# Reshaping a minibinder for an Ophiocordyceps cell wall protein

The target is a cell wall protein from an unclassified Ophiocordyceps fungus, possibly just one domain of it. The binding site is mostly helical, spanning a greasy stretch near the N-terminus and a polar surface rich in charged side chains.

Target sequence: MKFSAQISLFVLAATGAFANYAPSSNEASKEAPKDSLNDYVNQASPIKPFLHQIKSALKGEVEAYETGKSDLEKIVSATSKAVEEISVAVKGLIGAKGSYDKNEAEIINDFIHHAHQTERRLLKVDKEILRDVAEKKLCKEFAEKMSTNLESATNFIKEILPKLPDQEYKDDLSAEQAKLIKFIQARADLYKGDNCKAGAY

The starting minibinder, 83 residues long: MTLIEKVFEKFKKQYGPKSSRLAAVVLAIVRERRKDKGGDPTIEELLELIKEVLEELKKELGENAEDLGAYFLYILEDIEEEQ

A model of the two together, with the target as the first chain:
């Protein structure tokens, strides 16, 4: 027996095989009737194209690491491309609007969590390739790219905080950004000085 | 706490109410598909079921399907590392 996809999703959430963790039936009913589920969640905003560009750049970097572990030059190229694309998209996002509504603040928060977890995953891969990077004398190049990415992330948060709709969002974003910056900093530090030199391993 | 419950609790702590509502729907479908099985799923089994549900809902979820997939993957990796 088939339900329409929108009704099936809504009925499952509302009637709850997962009731302890799903919204109440009243809340689900209140939020479902007006638009398709996709439209309900994907409201338009001028910040979304720039966030999409950043997510695509991060995805491309992850894919290069996962598929090109034996081809360090591919990883270097993907990292360089991602850093450049993120820098451009961050500037576009900053310039796109003067203030954010609650929906945009939630989108930014979800993006920062994703970016944090992506950088954490990339740090694990950096540790796996560190010897190869050092042996190919690419430590300085990787450290410079991570430092550029760190600057972009720092500037992003500094510029968007005043645009958030209230102090609660500002506090939440600042806390989550601190976690993101910690991982990007760890990546930059991994490739610096005695951590990244031939024969260190 | 079951693995599904742990995943959802971590999801709610990291993501906003809209993404968490979609995650709840995905996990409810996964739980329904497993209702006749005993025990807790493995992390690998749960991830595969989540991927299947997200693919089936891809038209309805649009870009959210890919985002949710990544969110679930990273949460499950966190859980695996804690074990």
């Amino acid at each position: 027996m088939k339900f329409s996809a929108q009704i099936s999703l809504f009925v499952l959430a509302a009637t709850g095989a997962f009731a302890n963790y799903a919204p109440s039936s009243n809340e689900a009913s209140k939020e479902a009737p007006k638009d398709s589920l996709n439209d309900y969640v994907n409201q338009a905003s001028p910040i979304k194209p720039f966030l999409h560009q950043i997510k695509s750049a991060l995805k491309g970097e992850v894919e290069a690491y996962e598929t090109g572990k034996s081809d360090l030059e591919k990883i270097v190229s993907a990292t360089s491309k991602a850093v450049e694309e993120i820098s451009v998209a961050v500037k576009g996002l900053i310039g796109a609007k003067g203030s954010y509504d609650k929906n945009e603040a939630e989108i930014i928060n979800d993006f920062i969590h994703h970016a944090h977890q992506t950088e954490r995953r990339l740090l694990k891969v950096d540790k796996e390739i560190l010897r190869d990077v050092a042996e190919k004398k690419l430590c300085k190049e990787f450290a410079e790219k991570m430092s550029t990415n760190l600057e972009s992330a720092t500037n992003f948060i500094k510029e968007i905080l005043p645009k958030l709709p209230d102090q609660e969002y500002k506090d939440d974003l600042s806390a989550e950004q601190a976690k993101l910056i910690k991982f990007i900093q760890a990546r930059a530090d991994l490739y610096k000085g005695d951590n990244c030199k031939a024969g260190a391993y | 706490m079951t693995l599904i419950e742990k995943v959802f609790e971590k999801f709610k702590k990291q993501y906003g109410p809209k993404s968490s509502r979609l995650a709840a729907v995905v996990l409810a479908i996964v739980r329904e598909r497993r209702k006749d099985k005993g025990g807790d799923p493995t992390i690998e089994e749960l991830l595969e079921l989540i991927k299947e549900v997200l693919e089936e809902l891809k038209k309805e979820l649009g870009e959210n399907a890919e985002d949710l997939g990544a969110y679930f993957l990273y949460i499950l990796e966190d859980i695996e590392e804690e074990q």

All structures and outcomes here are computational predictions, untested at the bench. Each design makes one or two swaps in the best design so far.

## E60M and Y74N

Together, E60M and Y74N are predicted to destabilize the complex severely. The binder's Glu60 rests against target Leu9, while its Tyr74 lies across target Gln117, Thr118 and Arg121. The variant has no reliable placement, so neither swap can be singled out. Both are dropped.

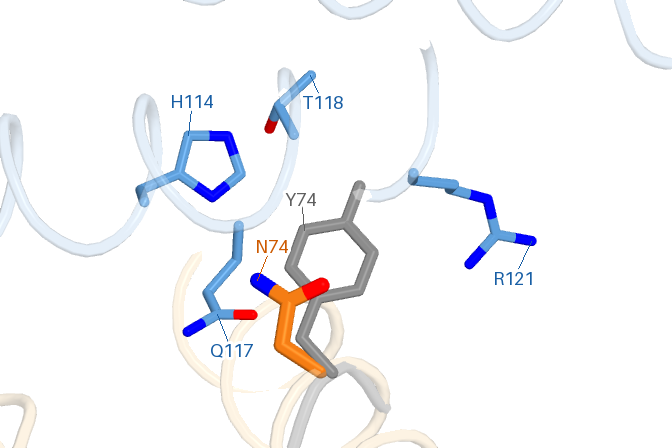
Y74N overlaid on the earlier pose, with the old side chain gray, the new one orange, and target His114, Gln117, Thr118 and Arg121 blue. Throughout, dashed lines are the polar contacts of just the one model drawn; the text follows the consensus of the predictions, so the two can differ.

## K18R and Y74D

With K18R and Y74D, predicted binding is greatly improved. In the binder's second helix, Arg18 keeps lysine's hydrogen bond to target Asn103, adds a backbone hydrogen bond with Glu106 and leans on Ile107, despite the target's positive Lys48 nearby. In the fourth helix, Asp74 trades tyrosine's broad packing for a hydrogen bond to target His114, still touching Gln117.

Arginine's reach and an acid beside a basic surface could both help, though their effects cannot be separated. Both carry forward.

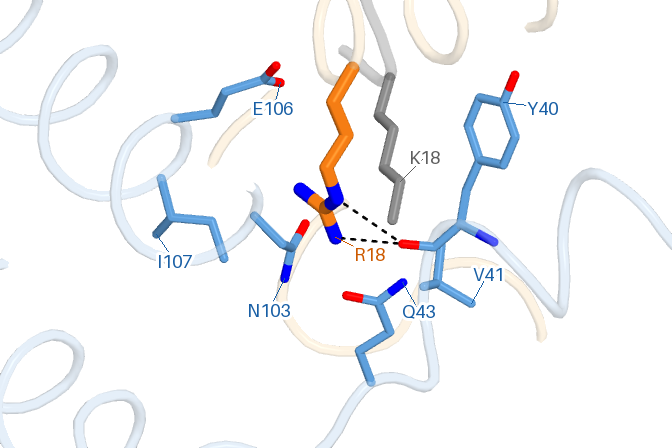
K18R among target Tyr40, Val41, Asn103, Glu106 and Ile107.

## S20T

S20T sharply reduces predicted binding. Binder Ser20 only grazes target Tyr21, yet threonine leaves the docking uncertain. Its branched side chain may suit this helix less well, but the contacts offer no clear explanation. Serine stays.

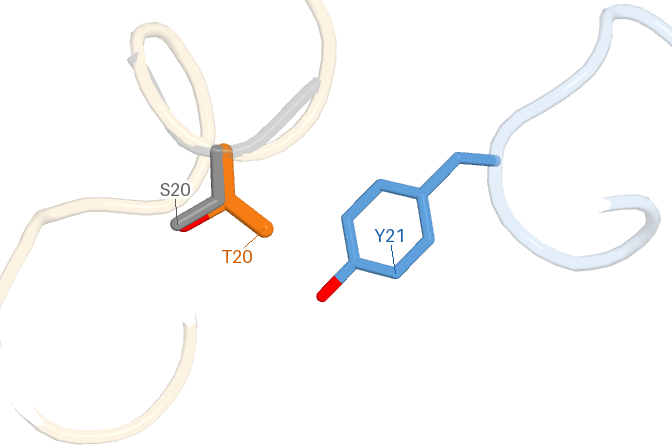
S20T overlaid on the earlier pose beside target Tyr21.

## R33T and A70S

Predicted binding falls steeply with R33T and A70S. Binder Arg33 has no lasting target contact, and Ala70 merely brushes target His114, so the interface does little to explain why no dependable complex emerges. Both replacements are poorer helix formers, which may matter. Neither is kept.

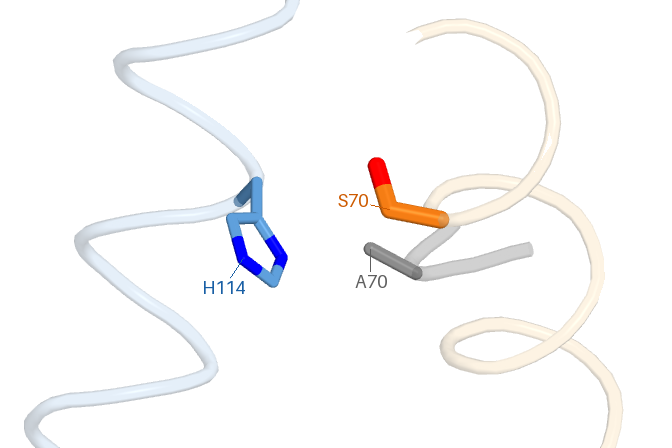
A70S overlaid on the earlier pose near target His114.

## Y15K

Y15K is predicted to destabilize the complex strongly. From a binder loop, Tyr15 presses against target Asp110 and His113. Lysine might pair with the aspartate, but no convincing arrangement appears, suggesting that the flat ring matters more. Tyrosine remains.

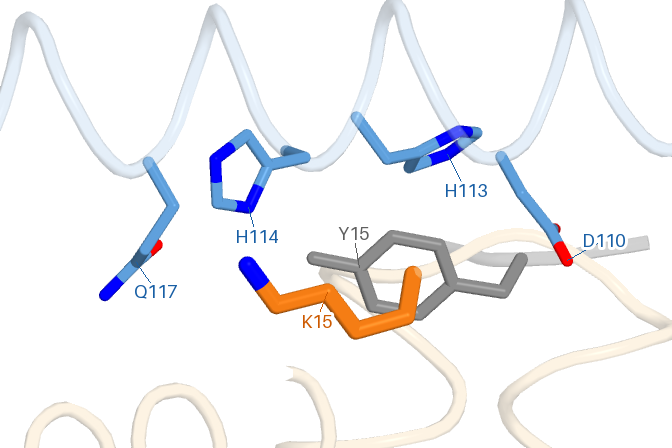
Y15K with target Asp110, His113, His114 and Gln117.

## Q14K

Q14K brings a large drop in predicted binding and is discarded. Ending the binder's first helix, Gln14 touches target His113 and Gln117, with a backbone hydrogen bond to the histidine. The lysine variant cannot be placed reliably; a long, positive side chain may be unwelcome beside this basic target helix.

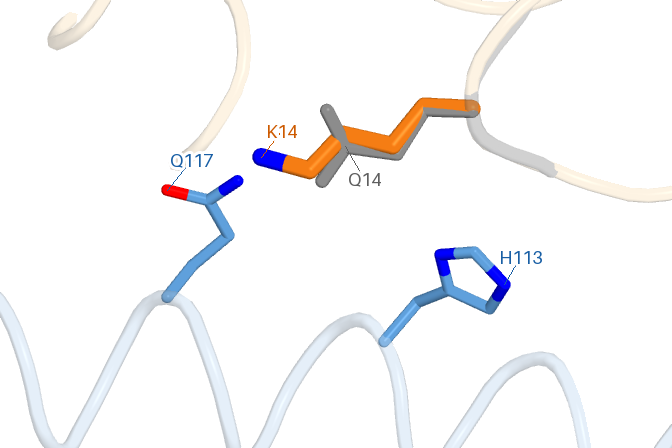
Q14K overlaid on the earlier pose by target His113 and Gln117.

## P17H and A28I

Combining P17H and A28I leaves predicted binding much reduced, with the docking unresolved. In the binder's second helix, Pro17 meets target Glu106 and Ala28 meets target Phe18. Either bulkier replacement could crowd its partner, and both are set aside.

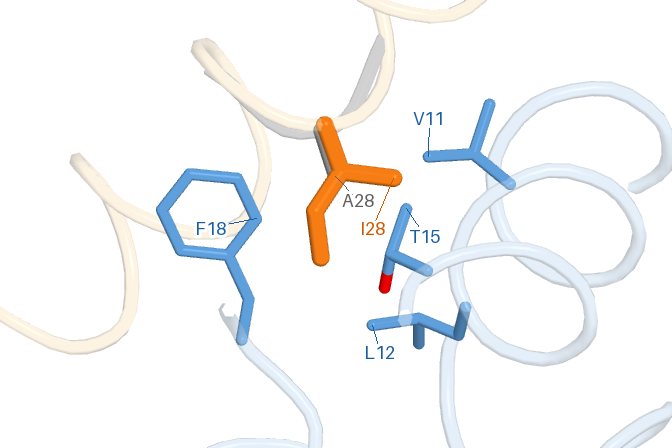
A28I overlaid on the earlier pose among target Val11, Leu12, Thr15 and Phe18.

## E32V

E32V is predicted to destabilize the complex markedly. Binder Glu32 lies against target Phe10, whereas the shorter valine finds no steady partner. The binder shifts, losing packing against target Phe18, Tyr21 and Lys55. Glutamate, whose reach may help set the orientation, stays.

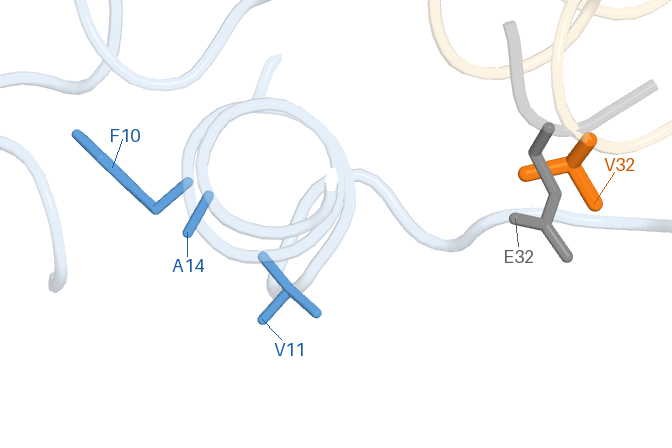
E32V near target Phe10, Val11 and Ala14.

## E81R

Reversing a charge with E81R cuts predicted binding drastically. Binder Glu81 forms salt bridges with target Arg120 and Lys124. Arginine probably turns that attraction into repulsion, and no trustworthy complex results. The swap is rejected.

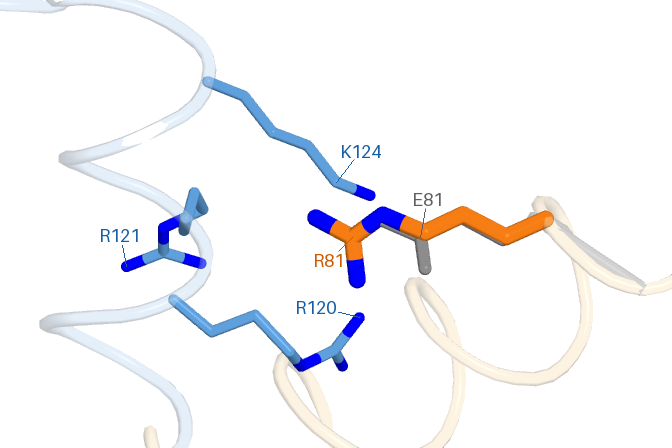
E81R overlaid on the earlier pose with target Arg120, Arg121 and Lys124.

## E5R and D67Y

The pair E5R and D67Y is predicted to destabilize the complex heavily, leaving its geometry uncertain. Binder Glu5 has no regular target partner, but Asp67 forms a salt bridge with target Lys55. Losing that bridge is a plausible cause, though it is not tested alone. Neither swap survives.

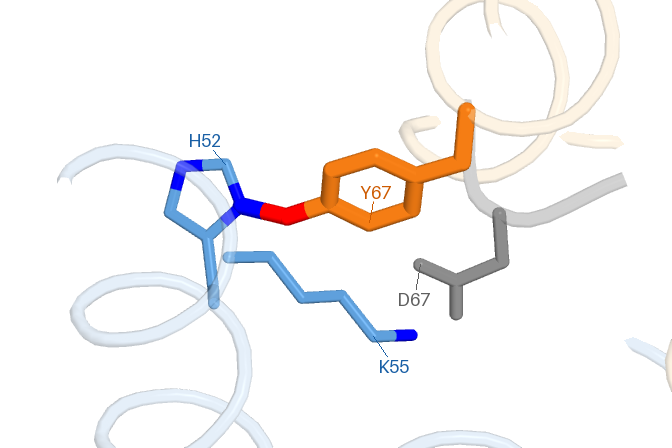
D67Y beside target His52 and Lys55.

## Q14S

Predicted binding is improved by Q14S. Binder Ser14 still touches target His113, giving up glutamine's backbone hydrogen bond and its contact with target Gln117. Elsewhere, binder Leu57 settles against target Leu9. The local contacts don't explain the gain, although the contrast with lysine suggests that a small, neutral residue fits here. Serine carries forward.

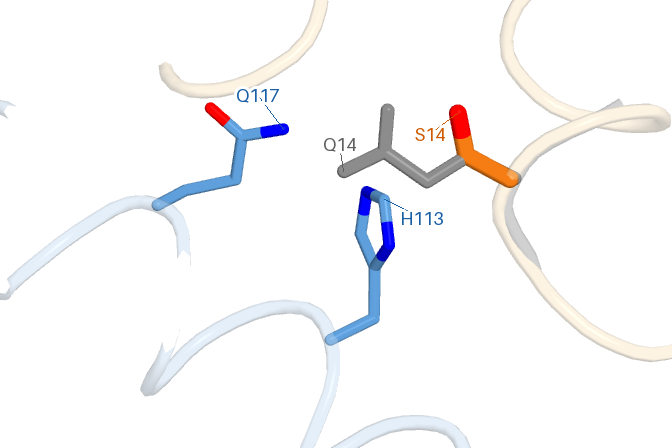
Q14S beside target His113 and Gln117.

## L57N

L57N greatly reduces predicted binding. In the binder's third helix, Leu57 contacts target Leu9; asparagine holds no steady contact. The binder also moves, its Ser14 and Tyr15 sliding from target His113 to Gln117. That wider rearrangement may matter more than the local loss. Leucine is retained.

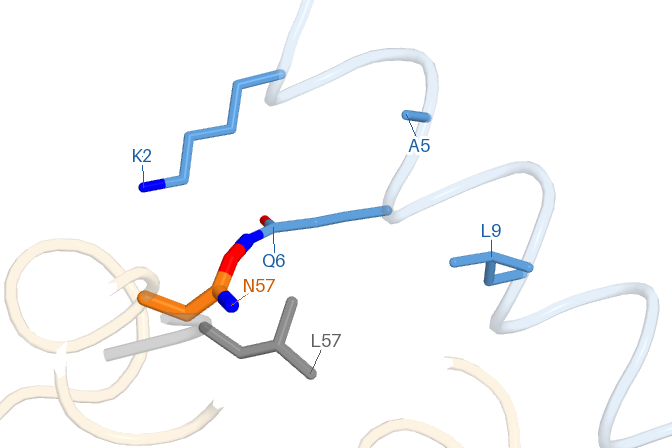
L57N with target Lys2, Ala5, Gln6 and Leu9.

## E63K

With E63K, the complex is predicted to be far less stable. Binder Glu63 sits against target His52, and the lysine version has no well-defined docking. Repulsion from Lys48 and Lys55 on the same target helix is one possible reason. Glutamate stays.

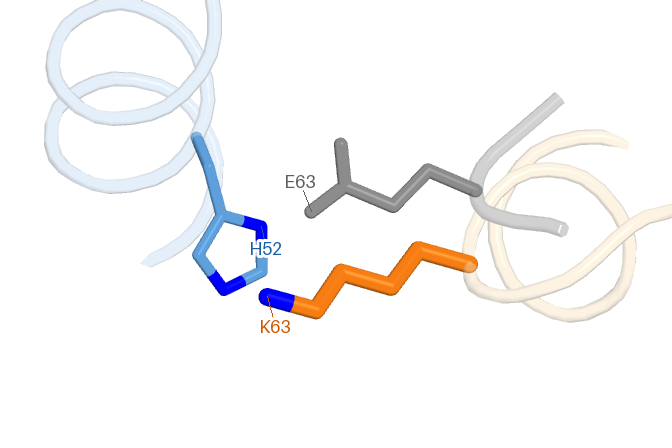
E63K next to target His52.

## R21M and E81Q

R21M and E81Q together lower predicted binding substantially. Binder Met21 keeps arginine's contact with target Tyr21 and adds Pro23 and Tyr40, but binder Gln81 loses the salt bridges to target Arg120 and Lys124. The binder's Ser14 and Tyr15 again drift toward target Gln117. Despite the extra packing, the pair is dropped.

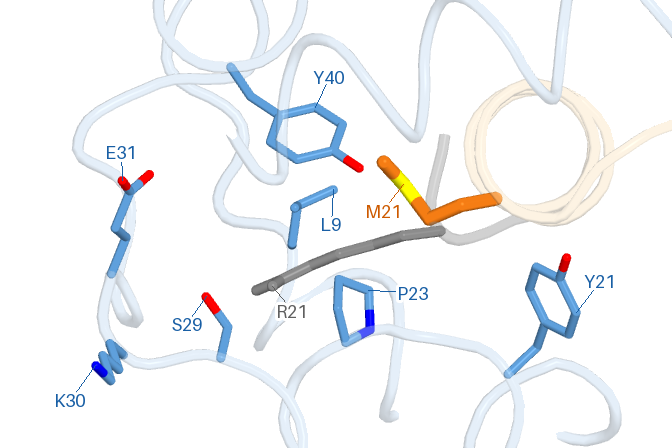
R21M among target residues including Tyr21, Pro23 and Tyr40.

## E81Q

On its own, E81Q is predicted to destabilize the complex severely. Glutamine has roughly glutamate's shape without its charge, and the salt bridges give way to a glancing touch on target Lys124 as the binder shifts. This swap could therefore account for the previous result without R21M. Alongside E81R, it argues for negative charge here, and Glu81 stays.

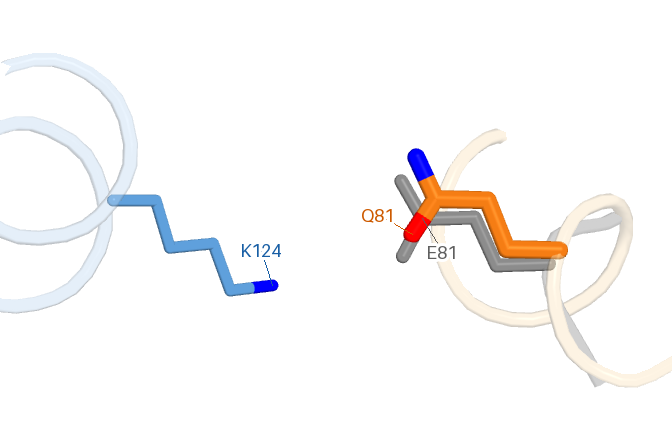
E81Q near target Lys124, with the old binder overlaid on the new pose.

## G16S

G16S is predicted to stabilize the complex. The binder's loop residue Gly16 makes a backbone hydrogen bond to target Asp110. Serine preserves it, adds a side-chain hydrogen bond to that aspartate and takes over from binder Pro17 in touching target Glu106. The small hydroxyl probably reinforces an existing anchor, and it carries forward.

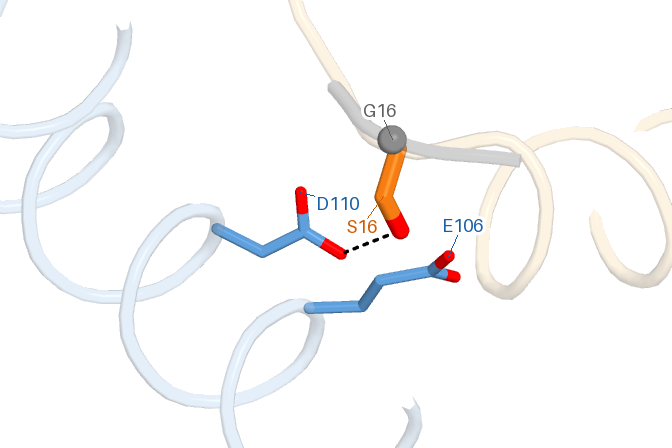
G16S with target Glu106 and Asp110.

## L61E

After L61E, predicted binding is far weaker. Binder Leu61 only skims target Val41 and Asn42, while glutamate hydrogen bonds to target Asn38. However, other binder residues lose hydrogen bonds to Val41 and Asn42, and binder Glu66 loses its salt bridge to target Lys59. The new bond seems a poor trade, so leucine remains.

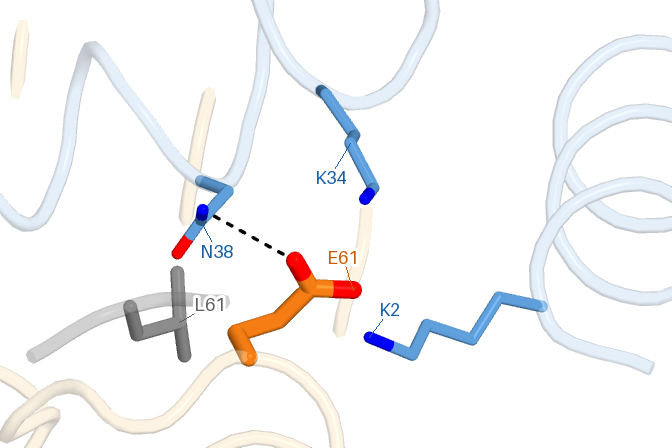
L61E near target Lys2, Lys34 and Asn38, with the old binder overlaid on the new pose.

## L57K

L57K leaves predicted binding essentially unchanged. Like asparagine, lysine gives up the contact with target Leu9, so that loss alone cannot explain L57N. Lysine's greater comfort in a helix may be the difference. The best design so far keeps Leu57.

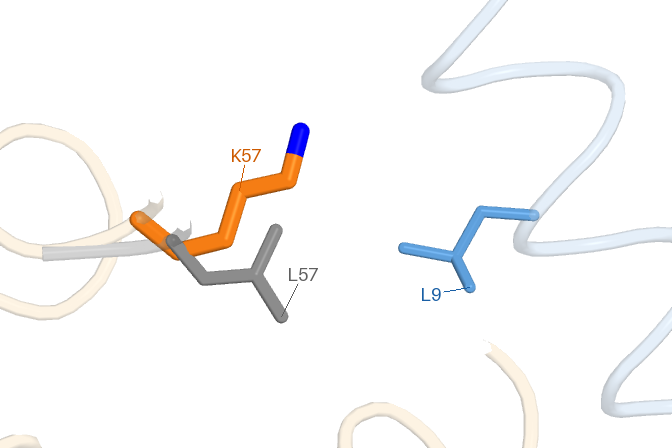
L57K beside target Leu9.

## The final design: Q14S, G16S, K18R and Y74D

The best design overall carries these four swaps. Its predicted binding is greatly improved over the start, and its interface is modelled with confidence.

Final sequence: MTLIEKVFEKFKKSYSPRSSRLAAVVLAIVRERRKDKGGDPTIEELLELIKEVLEELKKELGENAEDLGAYFLDILEDIEEEQ

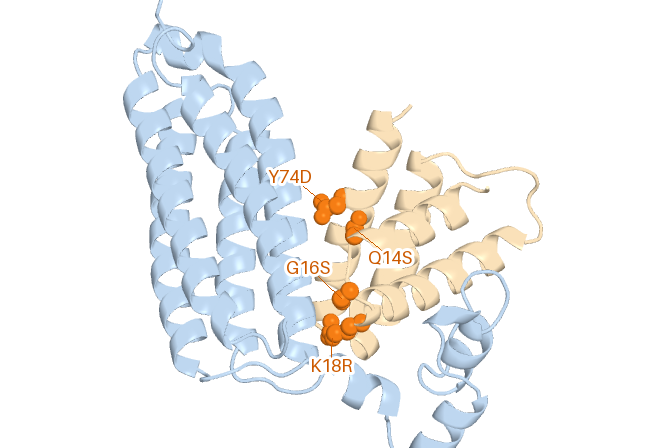
The final complex, with the target pale blue, the binder pale orange and the changed side chains as orange spheres.

## What this target wants

The predictions favor an acidic fourth helix on the binder. Its Asp74, Glu77, Asp78 and Glu81 face target Arg120, Arg121 and Lys124, while its Glu66 and Asp67 pair with target Lys59 and Lys55. The case for charge is clearest at binder position 81.

Around target Glu106, Asp110 and His113, they favor small serines at binder positions 14 and 16, flanking an aromatic Tyr15. Nearby, binder Arg18 offers a long, hydrogen-bonding side chain, though its benefit is seen only together with Asp74. The target's greasy Leu9, Leu12 and Phe18 are covered largely by nonpolar binder residues, including Ile4, Phe8, Val25, Leu27, Ala28 and Ile29.

The predictions disfavor lysine at binder positions 14, 15 and 63, loss of the acid at 81, threonine at 20, valine at 32, asparagine at 57 and glutamate at 61. As that last swap suggests, a new contact is worth having only if the surrounding interface holds.